# Designing a minibinder against a Flammeovirga redoxin protein

The target is a redoxin domain-containing protein from Flammeovirga, possibly just one domain of it.

Target sequence: MKLYLFVFLFLTSLSITAQQLKKNGDNYEIKYKKKSKYPMGPELGSKIPIKENLKDIYGNTISISELESGITVLNFWFIGCKMCKMEEPNLKELSSYFSDNSNIKFVSICRSSSDLIHSYYAKYGEFGYKTVSVERPYVIDNFNIVGFPTQLYYVNGILKDKTSGAMNEEYHLEWMKNYLEKQIKENTL

The binder is a helical miniprotein of 86 residues.

Starting binder sequence: DALRRKHRQVIIAMLVDAGAEVEPDSEDPELASRAFAQMFSDDPEDVVAFIKEKYRELGLAELYDELEKEGMTPAQIFEYAKSVLQ

In silico complex, binder last:
């Protein structure tokens, strides 16, 4: 009885749907891609899934070796995201608080074009993360992230923790500060 | 009407991409409308920029361009995107 119950639960679990446009004359068919149930992201203990050097929106290179050493905080967002905007003041305070520590990298991965990100930052200001513009499939295919905002905490290229949803309250900021201070101390960086 | 339905499909795809738990052919238009309000900011230019990129991603840039050719402002396109969810 319990075995059949667990089997039924697994059989009713998430399906993966890919978004594709198929044009057939004047008709359009949109296939949806949903890799996993929200909020999933990569598994804790997995290796950072970045396989090529990144280039930020100013043309500066962020190397794979840089991302794989020390502490890397990845932030995932898109322009127009309500909860992403709500947490930006806390992200700015977090990155500023650790600005003297070269062993922590704050990298923002945005599913919007570089031109739109430049316009957004001119309007609202930056929040101290190096920002990379990516196409939408990059986030889903490499990170399995379907909910925003999301932050991933990597230590020496290994995923230690993740959060989803707006981290916009004062106690969220304190948690992030304490978490990173703990990781710095434990890794003697 | 068929055109409006195509726009609806793009906006629902956009909601799903943003993390909404909305099925493409949902019978509950209030669910999609609430998801839109919860997930997207009130700034029409920010949201319409995201909408425009979604149309481009899907190869439907011409469908989006028709809205601008009709003279719609970002605020009007924002309201139109909400209206097709009803």
């Amino acid at each position: 009885m319990k075995l059949y119950l667990f089997v039924f639960l697994f059989l009713t679990s998430l399906s993966i749907t890919a978004q594709q446009l198929k044009k057939n004359g004047d008709n359009y068919e949109i296939k949806y891609k949903k890799k996993s149930k929200y909020p999933m992201g990569p598994e804790l203990g997995s290796k950072i899934p970045i396989k090529e050097n990144l280039k930020d929106i100013y043309g500066n290179t962020i190397s794979i070796s840089e991302l794989e050493s020390g502490i890397t905080v990845l932030n995932f967002w898109f322009i127009g995201c309500k909860m992403c905007k709500m947490e930006e003041p806390n992200l700015k305070e977090l990155s500023s608080y650790f600005s003297d520590n070269s062993n922590i990298k704050f990298v923002s991965i945005c599913r919007s074009s570089s031109d739109l990100i430049h316009s957004y930052y001119a309007k609202y200001g930056e929040f101290g993360y190096k920002t990379v513009s990516v196409e939408r499939p990059y986030v889903i295919d490499n990170f399995n992230i379907v909910g925003f905002p999301t932050q991933l905490y990597y230590v020496n290229g290994i995923l230690k923790d993740k959060t989803s949803g707006a981290m916009n309250e004062e106690y969220h900021l304190e948690w992030m500060k304490n978490y990173l201070e703990k990781q710095i101390k434990e890794n003697t960086l | 009407d068929a055109l409006r339905r195509k726009h609806r499909q793009v906006i629902i795809a956009m909601l799903v991409d943003a993390g909404a738990e909305v099925e493409p052919d949902s019978e509950d238009p209030e669910l999609a409308s609430r998801a839109f309000a919860q997930m997207f900011s009130d700034d029409p230019e920010d949201v319409v920029a995201f909408i425009k990129e979604k149309y481009r991603e899907l190869g439907l840039a011409e469908l989006y361009d028709e809205l601008e050719k009709e003279g719609m402002t970002p605020a009007q396109i924002f309201e139109y995107a909400k209206s097709v969810l009803q």

The site centers on the target's F78, I79 and G80 loop, with L116, Y120 and Y124 nearby and basic residues including K82, R111, K123 and R136. All structures and changes in binding described here are computed, and none is confirmed by measurement. Each mutant is compared with the parent sequence, the best design up to that point.

## 1. F50R, L58N and A61D

Q: What happens when F50R and L58N in binder helix 3 join A61D in helix 4?

A: The mutant ranks worse and is dropped. Binder F50 packs against target F78, whereas R50 hydrogen-bonds to target Q19 in a different pose. Neither N58 nor D61 holds a steady contact. Losing the aromatic pairing may matter, but the three effects cannot be separated.

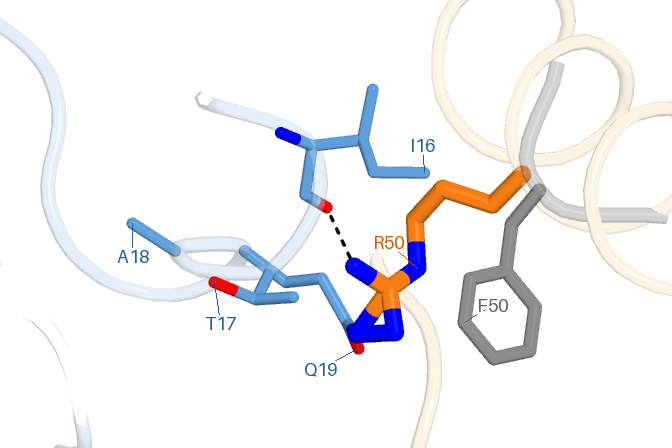
F50R near target Q19, with the old binder laid onto the new pose; close-ups show the old side chain gray, the new one orange and target residues blue. The close-ups each come from a single predicted structure, whose polar contacts are dashed; only those that persist from model to model count as bonds in the text.

## 2. M39H

Q: How does M39H, in binder helix 2, fare?

A: It is computed to be favorable and enters the parent sequence. Both residues make the same backbone-to-backbone hydrogen bond with target K82. Binder A13 gains packing against target Q19, but the contacts offer no clear explanation.

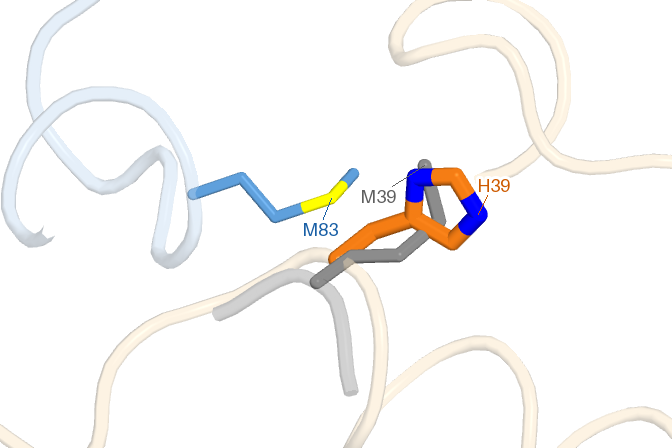
M39H beside target M83.

## 3. F40V

Q: What does F40V do in the loop after binder helix 2?

A: It ranks worse, so F40 stays. The phenylalanine rests against target F78, while valine only grazes target G80 and K82. Binder S41 and F50 gain contact with target G80, which apparently cannot replace the ring's nonpolar surface.

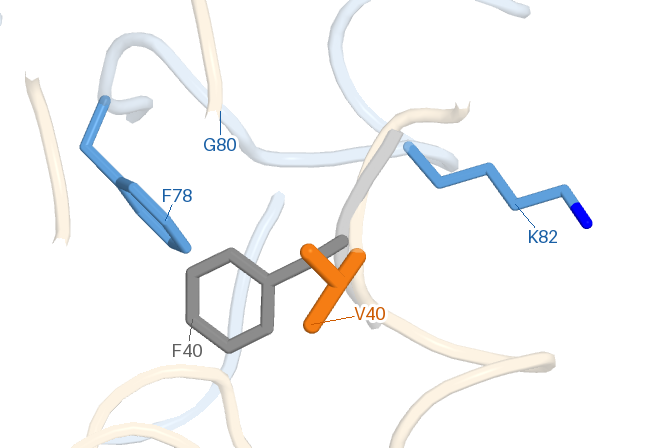
F40V with target F78, G80 and K82.

## 4. L60W

Q: What is the effect of L60W in binder helix 4?

A: It is computed to be neutral and is not kept. Leucine lies against target L21 and Y28, and tryptophan against target K23 and Y28. Binder A13 also loses its contacts with target Q19. The larger side chain seems merely to trade one contact for another.

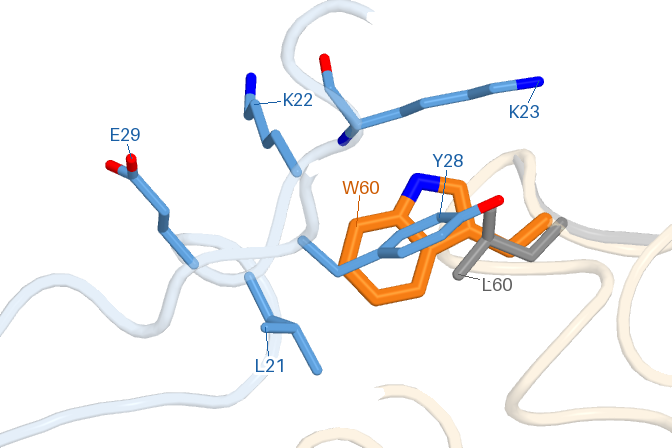
L60W near target L21, K23 and Y28.

## 5. E53D

Q: How does the shorter acid of E53D fare in binder helix 3?

A: The ranking is about the same, and E53 remains. Glutamate hydrogen-bonds to target S113, packs against target L116 and forms a salt bridge with target R136. Aspartate only brushes that leucine. Those lost contacts may contribute less than their appearance suggests.

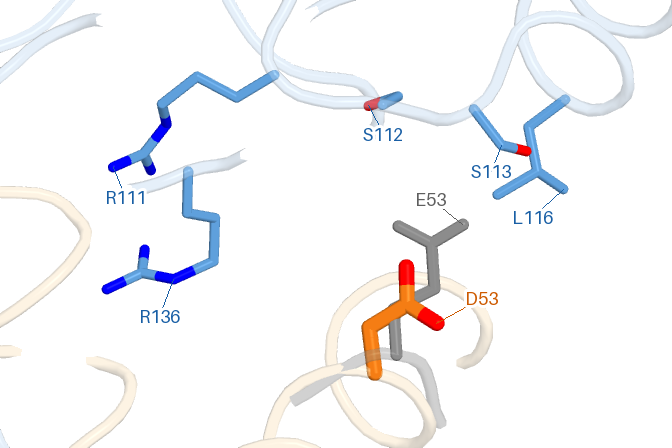
E53D with target S113, L116 and R136.

## 6. V10I

Q: What comes of V10I in binder helix 1?

A: The mutant ranks better and becomes the parent sequence, now carrying M39H and V10I. Valine scarcely reaches target I30, and isoleucine has no steady target contact, so the interface does not explain the gain. Isoleucine's greater tendency to form helices is one possibility.

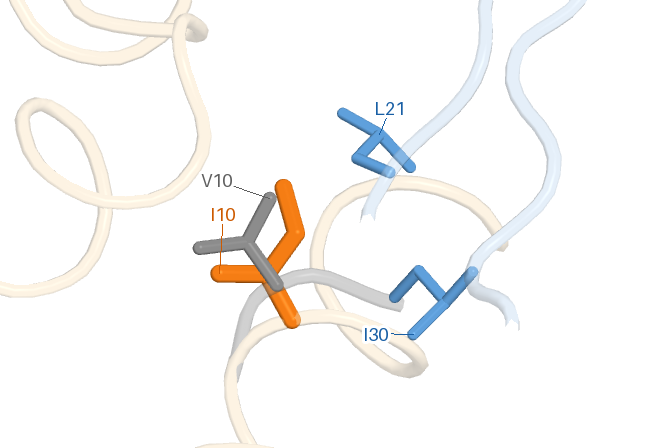
V10I with target L21 and I30.

## 7. Q9V, A13N and D17Y

Q: How do Q9V, A13N and D17Y act together in binder helix 1?

A: The combination is computed to be unfavorable and is discarded. Binder positions 9 and 13 lack steady contacts before and after. Binder D17 forms salt bridges with target R111 and R136, while Y17 packs against target R136 and I140 in a shifted pose. Removing an acid from these arginines is a plausible cost, though it is not tested alone.

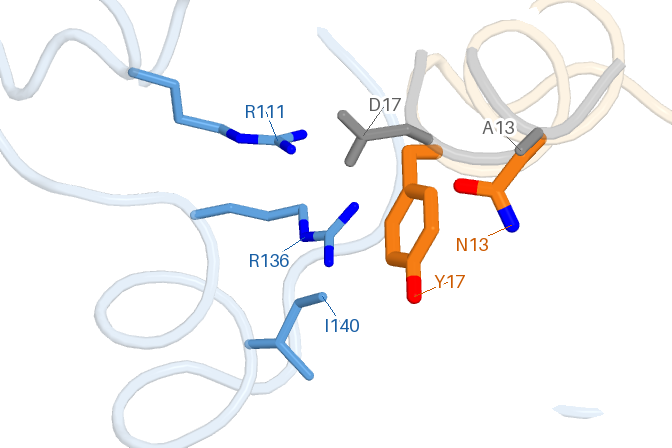
D17Y and A13N with target R111, R136 and I140, the old binder laid onto the new pose.

## 8. D46T

Q: What follows from D46T in binder helix 3?

A: It ranks far worse, and D46 is retained. Aspartate packs against target I79, Y120 and Y124, forms a salt bridge with target K123 and hydrogen-bonds to target Y124. Threonine keeps only the packing against target I79 and Y120, and the pose shifts. A neutral hydroxyl appears to be a poor substitute for the carboxylate.

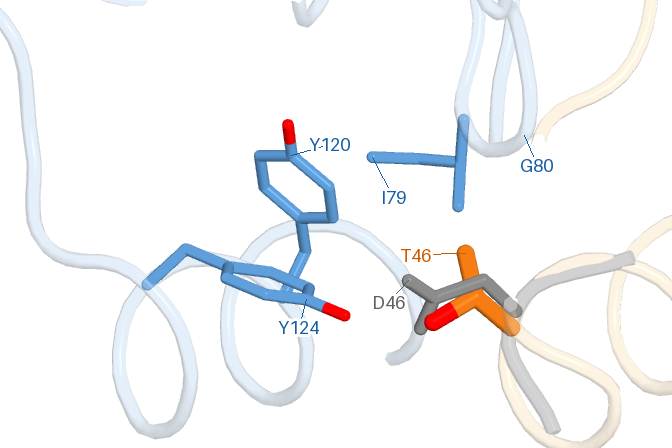
D46T with target I79, Y120 and Y124, the old binder laid onto the new pose.

## 9. A49L

Q: What does the larger side chain of A49L do in binder helix 3?

A: The mutation is computed to be strongly unfavorable and is left out. Both residues pack against target L116, so leucine finds no additional partner, although binder helix 1 gains contacts elsewhere. The contacts do not reveal the cause, but the space may suit only a small residue.

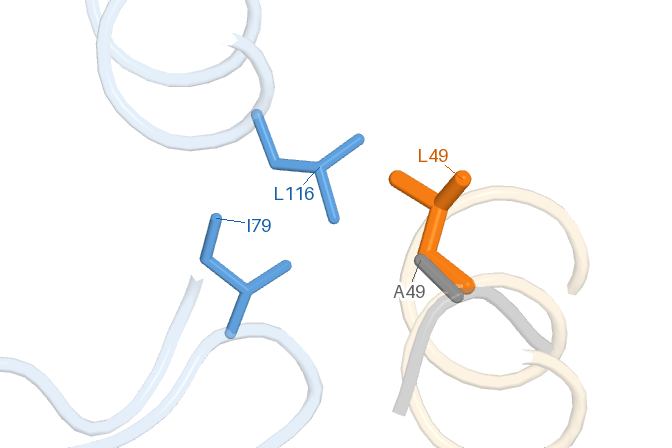
A49L beside target I79 and L116.

## 10. Q38S, F40V and F50L

Q: How does the binder respond to Q38S in helix 2, F40V in the following loop and F50L in helix 3?

A: It ranks worse, leaving the parent sequence unchanged. Binder position 38 hardly touches the target either way. Binder L50 still packs against target F78, but V40 does not. The pose shifts, and binder D17 loses its salt bridge to target R111. F40V is unfavorable alone in mutant 3, so it probably contributes here.

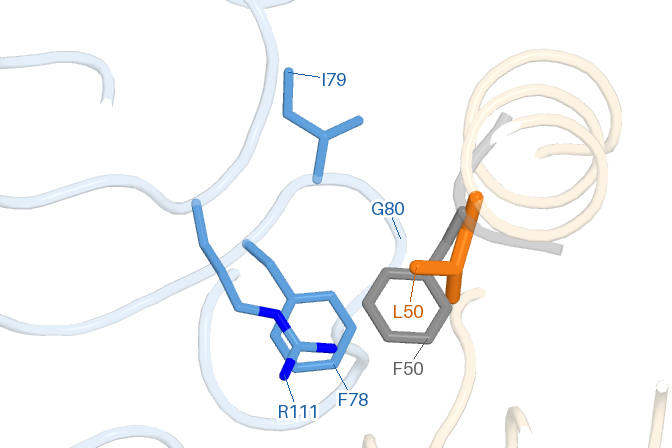
F50L with target F78, I79, G80 and R111.

## 11. D46L

Q: What about a nonpolar residue in binder helix 3, with D46L?

A: This mutant ranks far worse and is set aside. Leucine preserves the packing against target I79, Y120 and Y124, but loses the salt bridge to target K123 and the hydrogen bond to target Y124. Threonine loses those same bonds, suggesting that this position depends on its carboxylate.

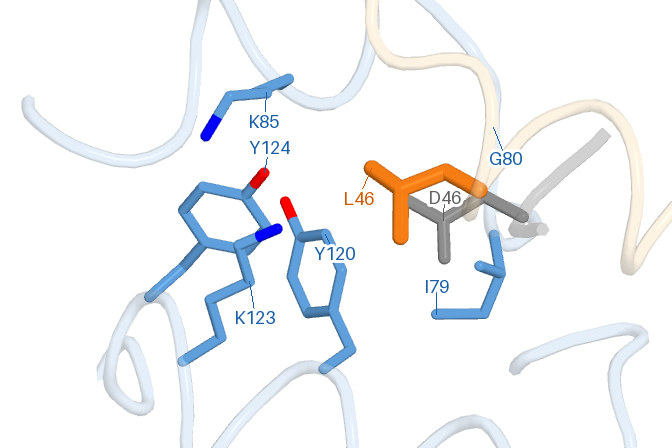
D46L among target I79, Y120, K123 and Y124.

## 12. E21M

Q: How does E21M fare in the loop after binder helix 1?

A: It is computed to be unfavorable, so E21 stays. Glutamate just grazes target L14, and methionine makes no steady contact. The contacts leave this result unexplained, though an exposed position may suit a charged residue better.

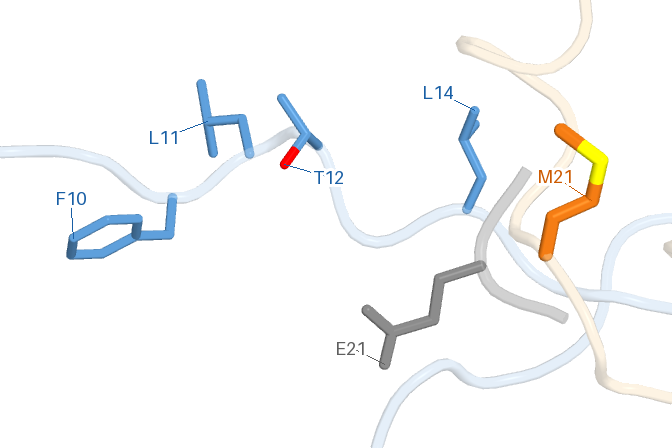
E21M near target L11 and L14.

## 13. E57W

Q: What happens with E57W in binder helix 3?

A: The mutant ranks far worse and is not carried forward. Glutamate packs against target R136 and forms a salt bridge with it. With tryptophan, the binder cannot be placed reliably, so its contacts are unknown. Added bulk, lost charge or both could be responsible.

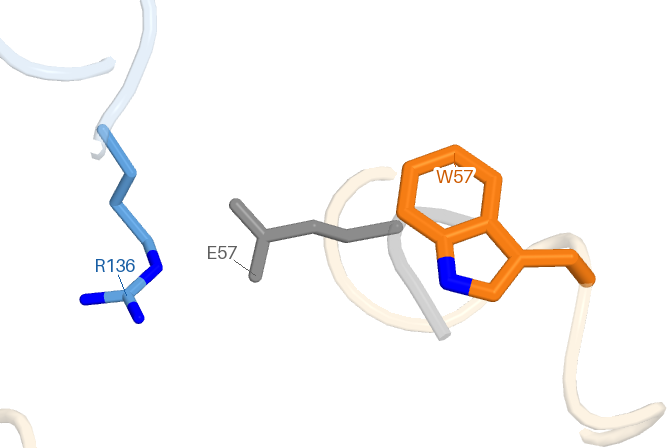
E57W near target R136, with the mutant laid onto the parent's pose.

## 14. F50I

Q: What does F50I do on its own in binder helix 3?

A: It ranks worse, and F50 is kept. Isoleucine still packs against target F78 and also reaches target I79. However, binder D17 loses its salt bridge with target R111, and binder E57 its packing against target R136. Every mutant replacing F50 ranks worse, which suggests that the flat ring helps seat the binder.

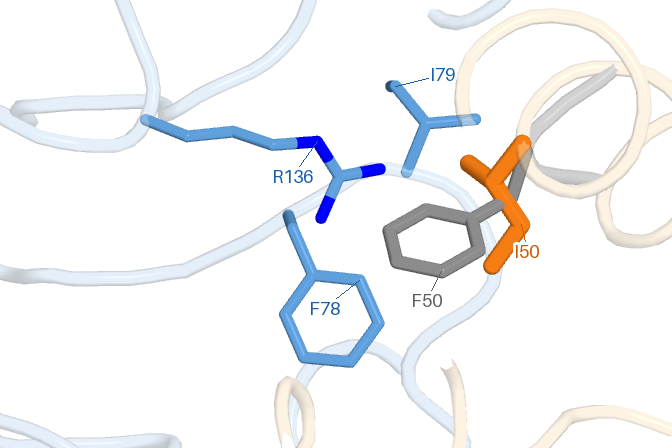
F50I with target F78, I79 and R136, the old binder laid onto the new pose.

## 15. P24W, A37Q and K54Q

Q: How do P24W in a binder loop, A37Q in helix 2 and K54Q in helix 3 fare together?

A: The set is computed to be favorable, and all three join the parent sequence. Binder P24 has no steady contact, while W24 brushes target L11 and L14. Binder Q37 keeps the backbone hydrogen bond to target K82. Binder K54 sits near the like-charged target R136, whereas neutral Q54 hydrogen-bonds to target R111.

The pose shifts, adding a backbone hydrogen bond between binder A18 and target F148 and packing between binder V47 and target G80. Relief of charge repulsion may help, but no single mutation can be credited.

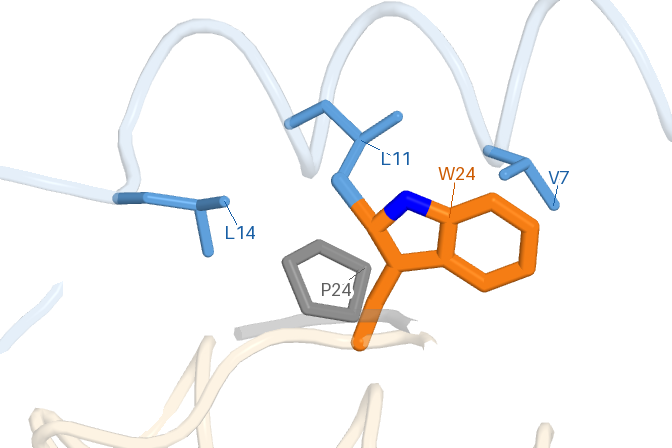
P24W near target V7, L11 and L14, the old binder laid onto the new pose.

## 16. A18K

Q: What is the result of A18K in binder helix 1?

A: It ranks far worse, so A18 remains. Alanine packs against target F78 and shares a backbone hydrogen bond with target F148. Lysine touches both rings but loses that bond and brings a positive charge close to target R111. The pose shifts, and binder E57 loses its contacts with target E135 and R136. Both length and charge probably work against lysine.

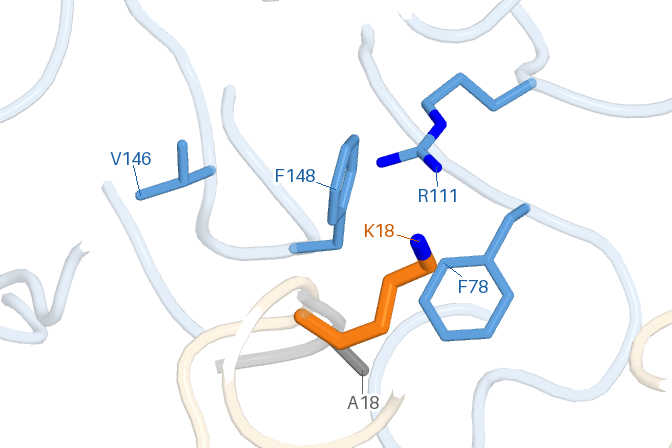
A18K with target F78, R111 and F148.

## The resulting design

The best design overall is mutant 15, carrying V10I, P24W, A37Q, M39H and K54Q. It ranks far better than the start, and its interface is predicted with confidence.

Final binder sequence: DALRRKHRQIIIAMLVDAGAEVEWDSEDPELASRAFQQHFSDDPEDVVAFIKEQYRELGLAELYDELEKEGMTPAQIFEYAKSVLQ

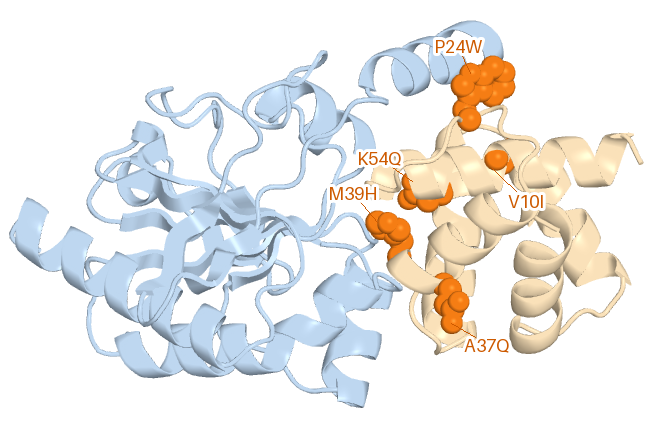
The whole final complex, with the target pale blue, the binder pale orange and side chains that differ from the start as orange spheres.

## What this target wants from a binder

The predictions favor aromatic rings at binder positions 40 and 50 against target F78, and an aspartate at binder position 46 facing target K123 and Y124. They favor alanine at binder positions 18 and 49, against target F78 and L116 respectively.

Around target R111 and R136, the favored arrangement has acidic binder D17 and neutral Q54, though the evidence for both comes from combined mutations. Backbone hydrogen bonds complete the modelled interface, linking binder positions 18, 19, 39 and 41 to target F148, V146, K82 and G80 respectively. Binder positions 53 and 60 tolerate the substitutions tried.

The predictions argue against removing the acid at binder position 46, trading either phenylalanine for a smaller aliphatic residue, enlarging either alanine, putting tryptophan at binder position 57 or bringing positive charge near the target's arginines.